Substitutions in a minibinder against a bacterial stress-response A/B barrel domain-containing protein

The binder covered a largely helical surface of its target, a bacterial stress-response A/B barrel domain-containing protein. This surface ran from a cluster of acidic side chains, across a middle stretch bearing leucine, valine and proline, to an arginine-bearing end. The 83-residue minibinder met it with its first two helices and the loop between them. All structures were computer models, and all effects on binding were predicted from them rather than measured.

Target sequence: MIRHIVLFRFKPGVSWDDPRALEAEGMAAKVGGEVPDLQEWSTGRNISTRPIAYDFAVIGLLEDEAALDRYLVHPFHQEAIRKWREISEWVIADLEE

Starting binder sequence: MSAAERQRVIDQSYETLNGMYEVLDNKSSDRDRKIGVRLNDAEQNFMDAEGDPVREEFYAREALKYIRLAREVVARKLAERNQ

Here is the predicted structure of the unmutated complex.
């Protein structure tokens, strides 16, 4: 099993008051239902006030690398990433479980 | 690069990624799956490189390279389905 973790940080001038951020959040929330390869999917806004905290996270579960590779090229995932790219940068971790 | 050129790289990348999704499955080789992953990464890096002409040109070339490789994978996988 692969635990897929993505942490998003807003670009300067972007906040949750920005309509683009609300749209990107809504699309990210739908990825779990749109991509059949995802066995678990959760998203959430950061609540920490620490300077090192990112703004938003998504966490998924995939059976193996083949499932992960299909998820990465899925059209809905690509559309969601396109929206997040306008407003953020991100880092990833994929963990063997 | 021009706005038109930039948009063509983006459009071709997404069209090609959609084609890869249609042909890749759990039986696809690691090589074939990773071509899709590398195109995904190159397109993301290309988009992130906006405003940096050196990085933008580099990742445009990477994206076009993997577009070509991915199209070959798609064509082969479709041909295999007809056998």
């Amino acid at each position: 099993m692969i635990r897929h973790i993505v942490l998003f940080r807003f670009k300067p001038g972007v906040s949750w008051d920005d309509p683009r951020a609300l749209e990107a959040e809504g699309m990210a929330a739908k990825v779990g239902g749109e991509v059949p390869d995802l066995q678990e999917w959760s998203t959430g806004r950061n609540i920490s006030t620490r300077p090192i905290a990112y703004d938003f996270a998504v966490i998924g579960l995939l059976e193996d690398e083949a499932a992960l590779d299909r998820y990465l090229v899925h059209p809905f995932h690509q559309e969601a990433i396109r929206k997040w790219r306008e407003i953020s940068e991100w880092v990833i971790a994929d963990l063997e479980e | 690069m021009s706005a038109a050129e930039r948009q063509r790289v983006i459009d071709q990348s997404y069209e090609t990624l959609n084609g890869m999704y249609e042909v890749l499955d759990n039986k696809s080789s690691d090589r074939d799956r990773k071509i899709g992953v590398r195109l995904n990464d190159a397109e993301q890096n290309f988009m992130d490189a906006e405003g940096d002409p050196v990085r933008e040109e580099f990742y445009a070339r990477e994206a076009l390279k993997y577009i070509r490789l991915a199209r070959e994978v798609v064509a082969r996988k479709l041909a295999e389905r007809n056998q």

Each variant was made from, and compared with, the current lead, meaning the best design up to that point and initially the starting binder. Target residues are identified as such, and all others belong to the binder.

1. Following Arg33Tyr, the complex with the target was predicted to be far less stable. In helix 2 of the current lead, Arg33 lay against target Ala66 and Asp69 and formed a salt bridge with the latter. The variant could not be placed reliably on the target, probably because tyrosine offers no positive charge to this acidic patch. Arg33 was retained.

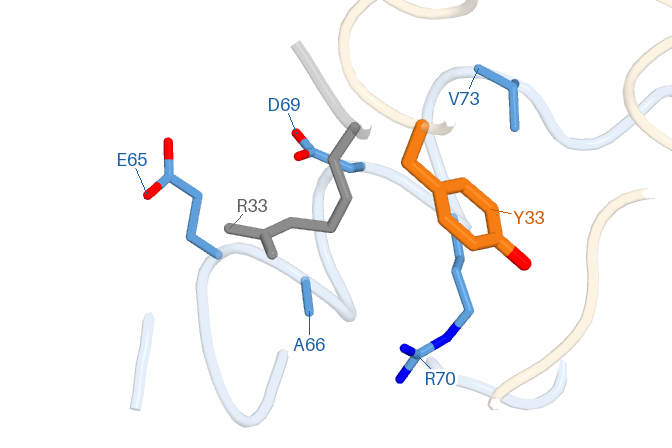
Arg33Tyr near target Glu65, Ala66 and Asp69, with the old side chain in gray, the new one in orange and target residues in blue. Dashes in these pictures mark polar contacts in a single prediction; the discussion ignores those that don't recur across predictions.

2. Gly36Asn/Val37Ala was expected to weaken the complex greatly. Val37 in helix 2 had rested on target Asp69 and Leu72, while Gly36 only grazed target Val73. No dependable binding mode emerged for the variant. Alanine may have removed useful nonpolar packing, or asparagine may have crowded a close approach to the target, but the effects were not separated. Neither substitution was kept.

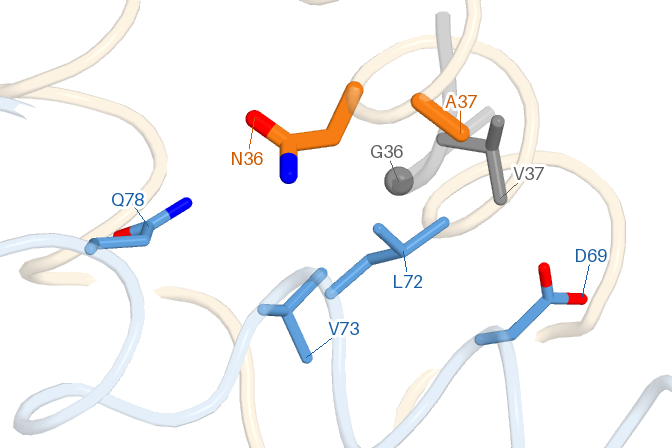
Gly36Asn and Val37Ala with target Asp69, Leu72, Val73 and Gln78.

3. Due to Tyr21Glu/Asn26Val/Gly36Ser, the modelled interaction was severely undermined. Tyr21 in helix 1 had spread across target Arg70, Val73, His74 and Pro75, whereas Asn26 and Gly36 made only marginal contact. Exchanging that broad aromatic surface for a carboxylate was the likeliest cause, although the variant's placement was too uncertain to show new contacts. The current lead stood.

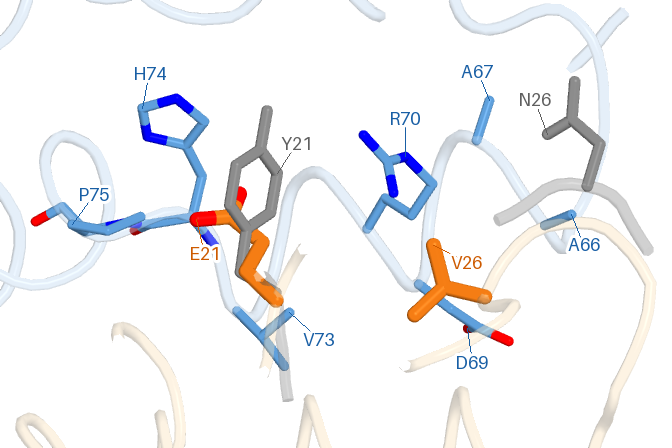
Tyr21Glu and Asn26Val overlaid on the earlier design's pose, with target Ala66, Arg70, Val73, His74 and Pro75.

4. Tyr14Glu/Gln44Asp was expected to weaken binding sharply. Tyr14 in helix 1 had leaned on target Gln78 and Arg82, and Gln44 in helix 2 on target Ile81. Acidic side chains might seem suited to the arginine-bearing end, yet no convincing complex was obtained. Lost packing and the cost of stripping water from carboxylates may have outweighed any attraction. The pair was discarded.

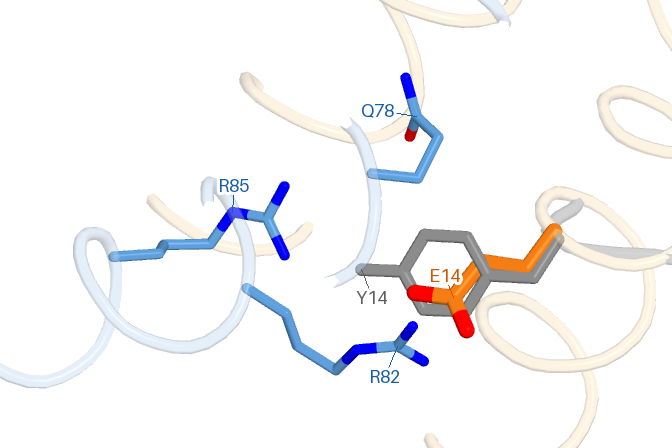
Tyr14Glu superimposed on the earlier design's pose, beside target Gln78, Arg82 and Arg85.

5. The Tyr14Arg/Met47Ile variant showed greatly reduced predicted binding. It altered both the tyrosine beside target Gln78 and Arg82 and the helix 2 methionine lying along target Arg85, and its bound position could not be established. Arg14 may have been repelled by the target's arginines, and branched isoleucine may have fitted less well than flexible methionine. Neither was adopted.

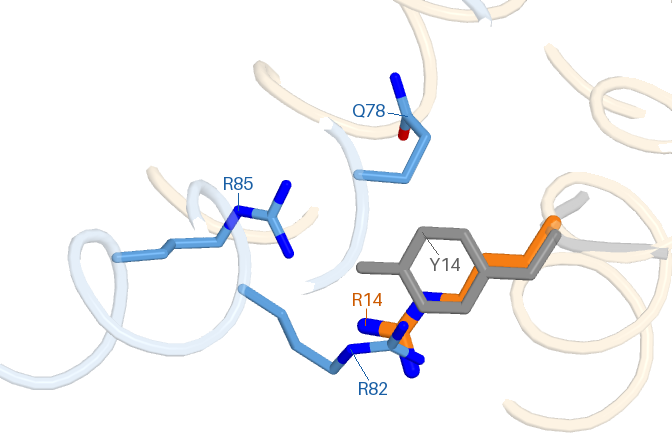
Tyr14Arg set onto the earlier design's pose, with target Gln78, Arg82 and Arg85.

6. Following Leu17Met, the complex was predicted to be more stable. Like leucine, Met17 in helix 1 sat against target Val73 and Gln78, while elsewhere Gln44 lost its contact with target Ile81. The contacts therefore did not explain the gain, although a longer, unbranched side chain may have followed the surface more closely. This variant became the current lead.

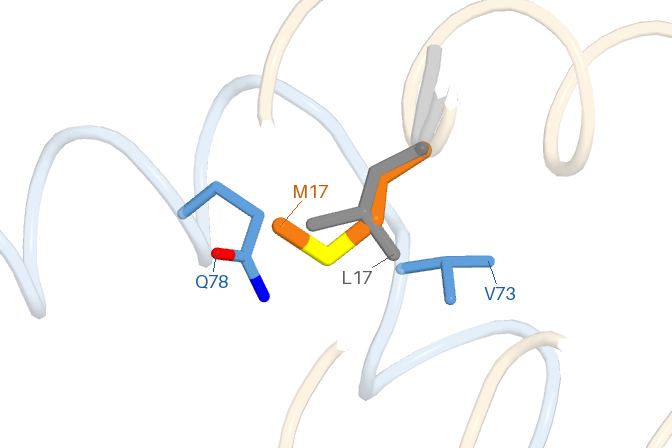
Leu17Met beside target Val73 and Gln78.

7. Tyr14Arg/Tyr21Lys/Arg33Ala was expected to leave the complex much weaker. The substitutions removed both interface tyrosines from helix 1, together with the salt bridge from Arg33 to target Asp69. The models gave no trustworthy arrangement, and with changes at both ends and the middle of the site, the loss could not be assigned to any one position. The Leu17Met design remained the current lead.

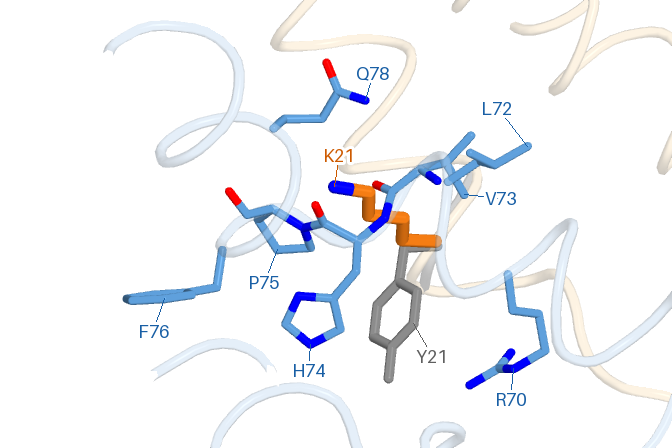
Tyr21Lys overlaid on the earlier design's pose, near target Arg70, Val73, His74 and Pro75.

8. Due to Tyr14Glu/Tyr21Thr, the predicted interaction was heavily undermined. Arg33 was present this time, but the binder still found no well-defined position. Threonine was probably too short to span target Arg70, Val73, His74 and Pro75 as tyrosine had, and Glu14 may have added to the loss. Both tyrosines stayed in the current lead.

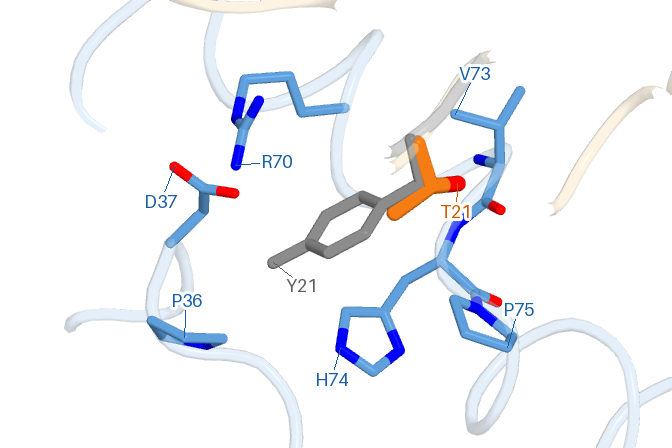
Tyr21Thr placed on the earlier design's pose, with target Asp37, Arg70, Val73, His74 and Pro75.

9. Asn26Lys/Asp30Lys/Met47Leu was expected to improve binding. In the loop, Asn26 had scarcely reached target Ala66, whereas Lys26 formed a salt bridge with target Glu63. In helix 2, Lys30 made little contact but removed a negative charge close to target Glu65 and Asp69. Leu47 lay against target Arg85 as methionine had, and hydrogen bonds appeared from Tyr21 to target Asp37 and from Gln44 to target Arg85. Better charge matching at the acidic end was a plausible explanation, though no substitution was tested alone. All three were carried forward.

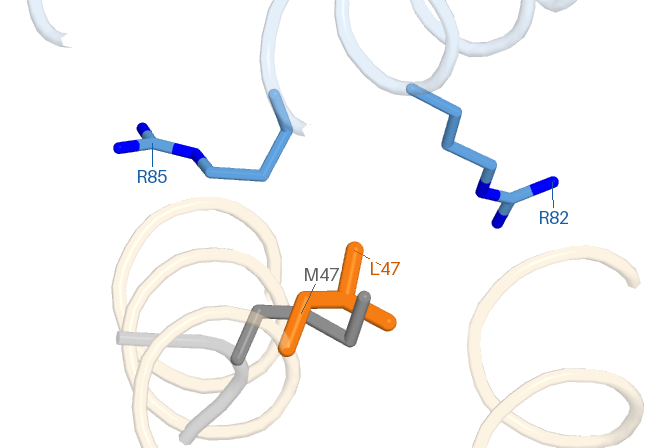
Met47Leu with target Arg82 and Arg85.

10. The Leu24Ala/Arg33Val/Asp48Asn variant showed far poorer computed binding. Loop residue Leu24 had engaged target Arg70 through packing and a backbone hydrogen bond, while Arg33 and Asp48 had formed salt bridges with target Asp69 and Arg85, respectively. The variant yielded no reliable complex. Given variant 1, the loss of Arg33 may have sufficed to cause this. The current lead was unchanged.

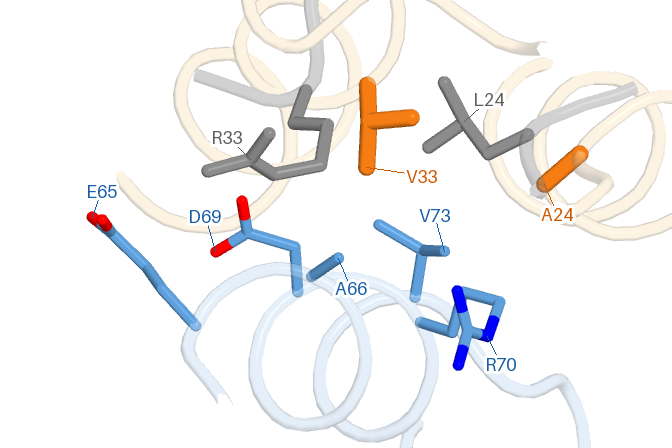
Leu24Ala and Arg33Val near target Glu65, Ala66, Asp69 and Arg70.

11. Following Lys34His/Gln44Glu, the modelled complex was less stable. Lys34 in helix 2 had formed salt bridges with target Glu65 and Asp69, but the shorter, mostly neutral histidine merely brushed the latter. Glu44 stayed against target Arg85 and exchanged a hydrogen bond for a salt bridge. That new pairing apparently did not compensate for the loss at the acidic end, and the variant was set aside.

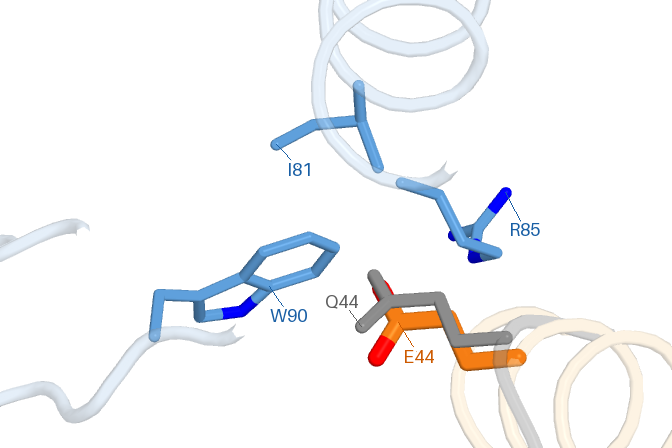
Gln44Glu with target Ile81, Arg85 and Trp90.

12. Arg33Gln was expected to weaken the complex severely. Glutamine still touched target Ala66 but lost the packing and salt bridge with target Asp69. The hydrogen bonds from Tyr21 to target Asp37 and from Gln44 to target Arg85 also disappeared, although Lys30 now paired with target Glu65. This single substitution suggested that polarity alone was insufficient here, and that arginine's charge and reach mattered. Arg33 was kept.

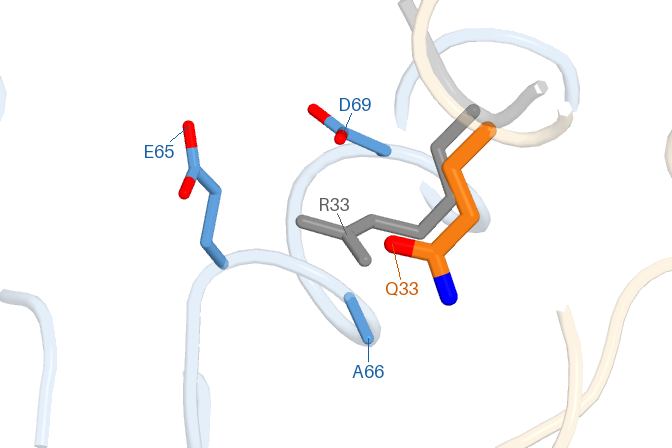
Arg33Gln beside target Glu65, Ala66 and Asp69.

13. Due to Leu24Gln/Leu47Glu, the computed interaction was undermined. Gln24 remained against target Arg70 but lacked the backbone hydrogen bond. Glu47 and Glu43 gained salt bridges with target Arg85, as did Lys30 with target Glu65. However, Lys26 parted from target Glu63, and Tyr21 and Gln44 lost their hydrogen bonds. A less well seated loop may have cost more than the new charge pairs returned. Neither substitution was retained.

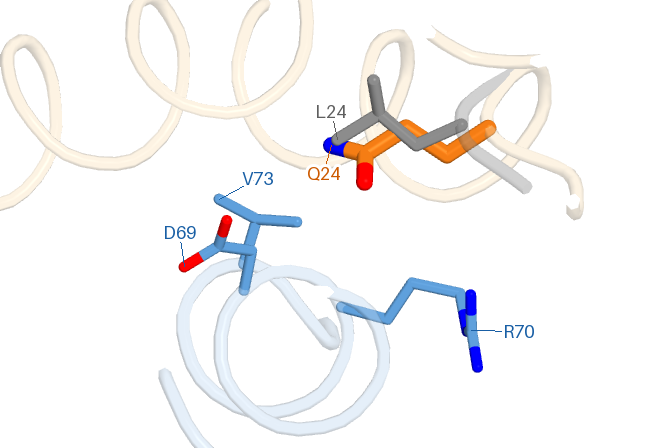
Leu24Gln with target Asp69, Arg70 and Val73.

14. Ile10Asp/Lys30His was expected to weaken binding. Ile10 in helix 1 had hardly met target Arg82, whereas Asp10 formed a salt bridge with it. His30, like lysine, only skimmed target Glu65. These contacts did not account for the decline, which may have reflected aspartate's low helix propensity or reduced positive charge near the acidic patch. The current lead stood.

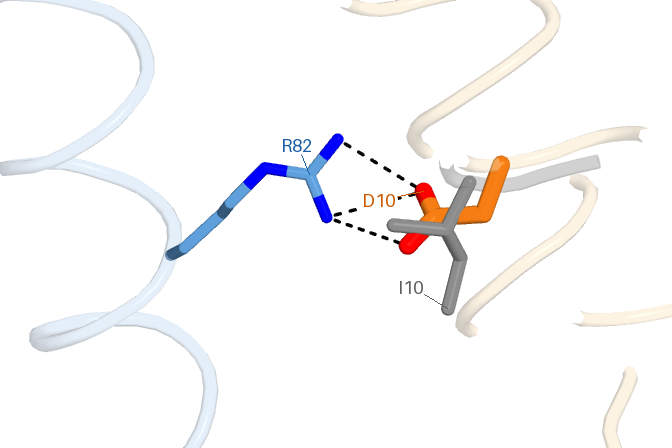
Ile10Asp beside target Arg82.

15. The Asn18Tyr variant showed essentially unchanged predicted binding. At this helix 1 position, asparagine and tyrosine both rested on target Pro75. Aromatic rings often stack well on proline, but the larger side chain reached no new partner and seemed simply to be tolerated. Asn18 was retained.

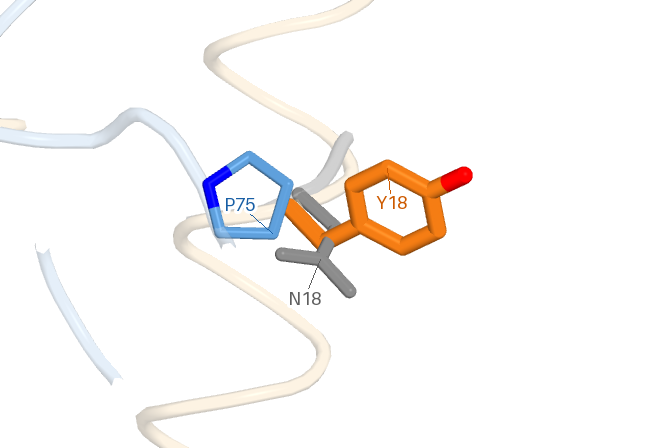
Asn18Tyr beside target Pro75.

16. Following Tyr14Leu/Glu43Lys, the complex was predicted to be more stable. Tyr14 had contacted target Pro75, Gln78, Glu79 and Arg82, whereas Leu14 met only target Gln78. In helix 2, position 43 traded a salt bridge with target Arg82 for a hydrogen bond to target Gln78. Asn40 gained packing against target Leu72, and Leu47 a backbone hydrogen bond to target Arg85, while the Tyr21 and Gln44 hydrogen bonds and the bridge from Lys34 to target Glu65 were lost. The pair may have let helix 2 settle more favorably, though neither substitution could be credited separately. This variant became the current lead.

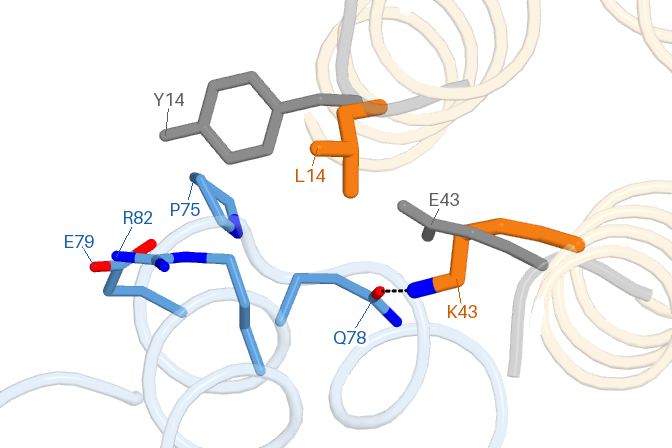
Tyr14Leu and Glu43Lys with target Pro75, Gln78, Glu79 and Arg82.

17. Leu14Phe/Asp25Trp/Leu47Glu was expected to weaken the complex greatly. Phe14 added contact with target Arg82, and Trp25, replacing a peripheral loop aspartate, lay across target Pro36, Asp37 and Arg70. Glu47 formed a salt bridge with target Arg85 in place of the backbone hydrogen bond, and Lys30 and Lys34 paired with target Glu65. Against these additions, Leu24 lost its packing with target Arg70, Lys26 its bridge to target Glu63, and Asn40 its packing with target Leu72. The bulkier residues may have shifted the binder, and Glu47 may also have contributed. None was kept.

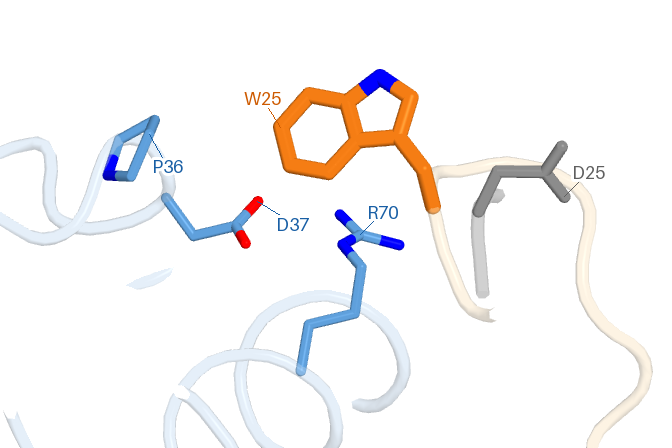
Asp25Trp near target Pro36, Asp37 and Arg70.

18. With Asp48Gln, the predicted interaction was largely undisturbed. In helix 2, Gln48 gave up the salt bridge with target Arg85, lying against that residue instead and hydrogen bonding to target Glu89. The Tyr21 and Gln44 hydrogen bonds returned and Gln44 reached target Trp90, while Leu47 lost its backbone hydrogen bond. These exchanges appeared to balance, suggesting that the salt bridge was replaceable. Asp48 stayed.

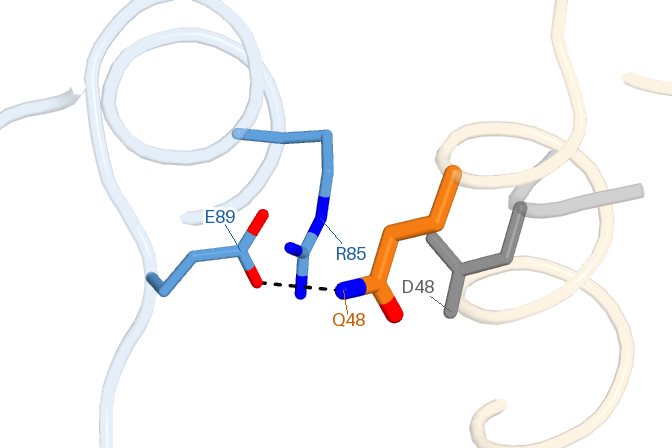
Asp48Gln with target Arg85 and Glu89.

The best design overall was variant 16, which carried Tyr14Leu/Leu17Met/Asn26Lys/Asp30Lys/Glu43Lys/Met47Leu. It was predicted to bind far better than the starting binder, and its interface was modelled with confidence.

Final binder sequence: MSAAERQRVIDQSLETMNGMYEVLDKKSSKRDRKIGVRLNDAKQNFLDAEGDPVREEFYAREALKYIRLAREVVARKLAERNQ

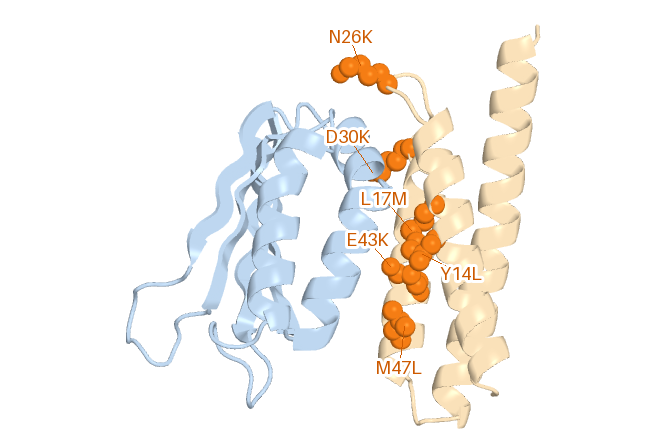
The final complex, with the target in pale blue, the binder in pale orange and side chains that differ from the start as orange spheres.

The predictions favored positive charge opposite the target's acidic Glu63, Asp64, Glu65 and Asp69. The clearest case was Arg33, where tyrosine or glutamine alone caused a large computed loss. Lys26, Lys30 and Lys34 fitted the same pattern, on evidence from combined substitutions.

Across the middle, the models favored close, largely nonpolar packing: Met17 rather than leucine on target Val73, the Tyr21 ring over target Arg70, Val73, His74 and Pro75, Leu24 on target Arg70, and Val37 on target Leu72, with a small Gly36 alongside. Of these, only position 17 was tested alone. Around target Gln78, the preferred combination was a compact Leu14 with hydrogen bonds from Asn40 and Lys43, while Leu47 lay along target Arg85.

The predictions argued against removing Arg33 and, less directly, against charged residues at position 14, loss of the ring at position 21 and tryptophan at position 25. They also gave no support to adding acidic residues opposite target Arg82 and Arg85, since every variant that did so was predicted to bind less well, even when a new salt bridge formed.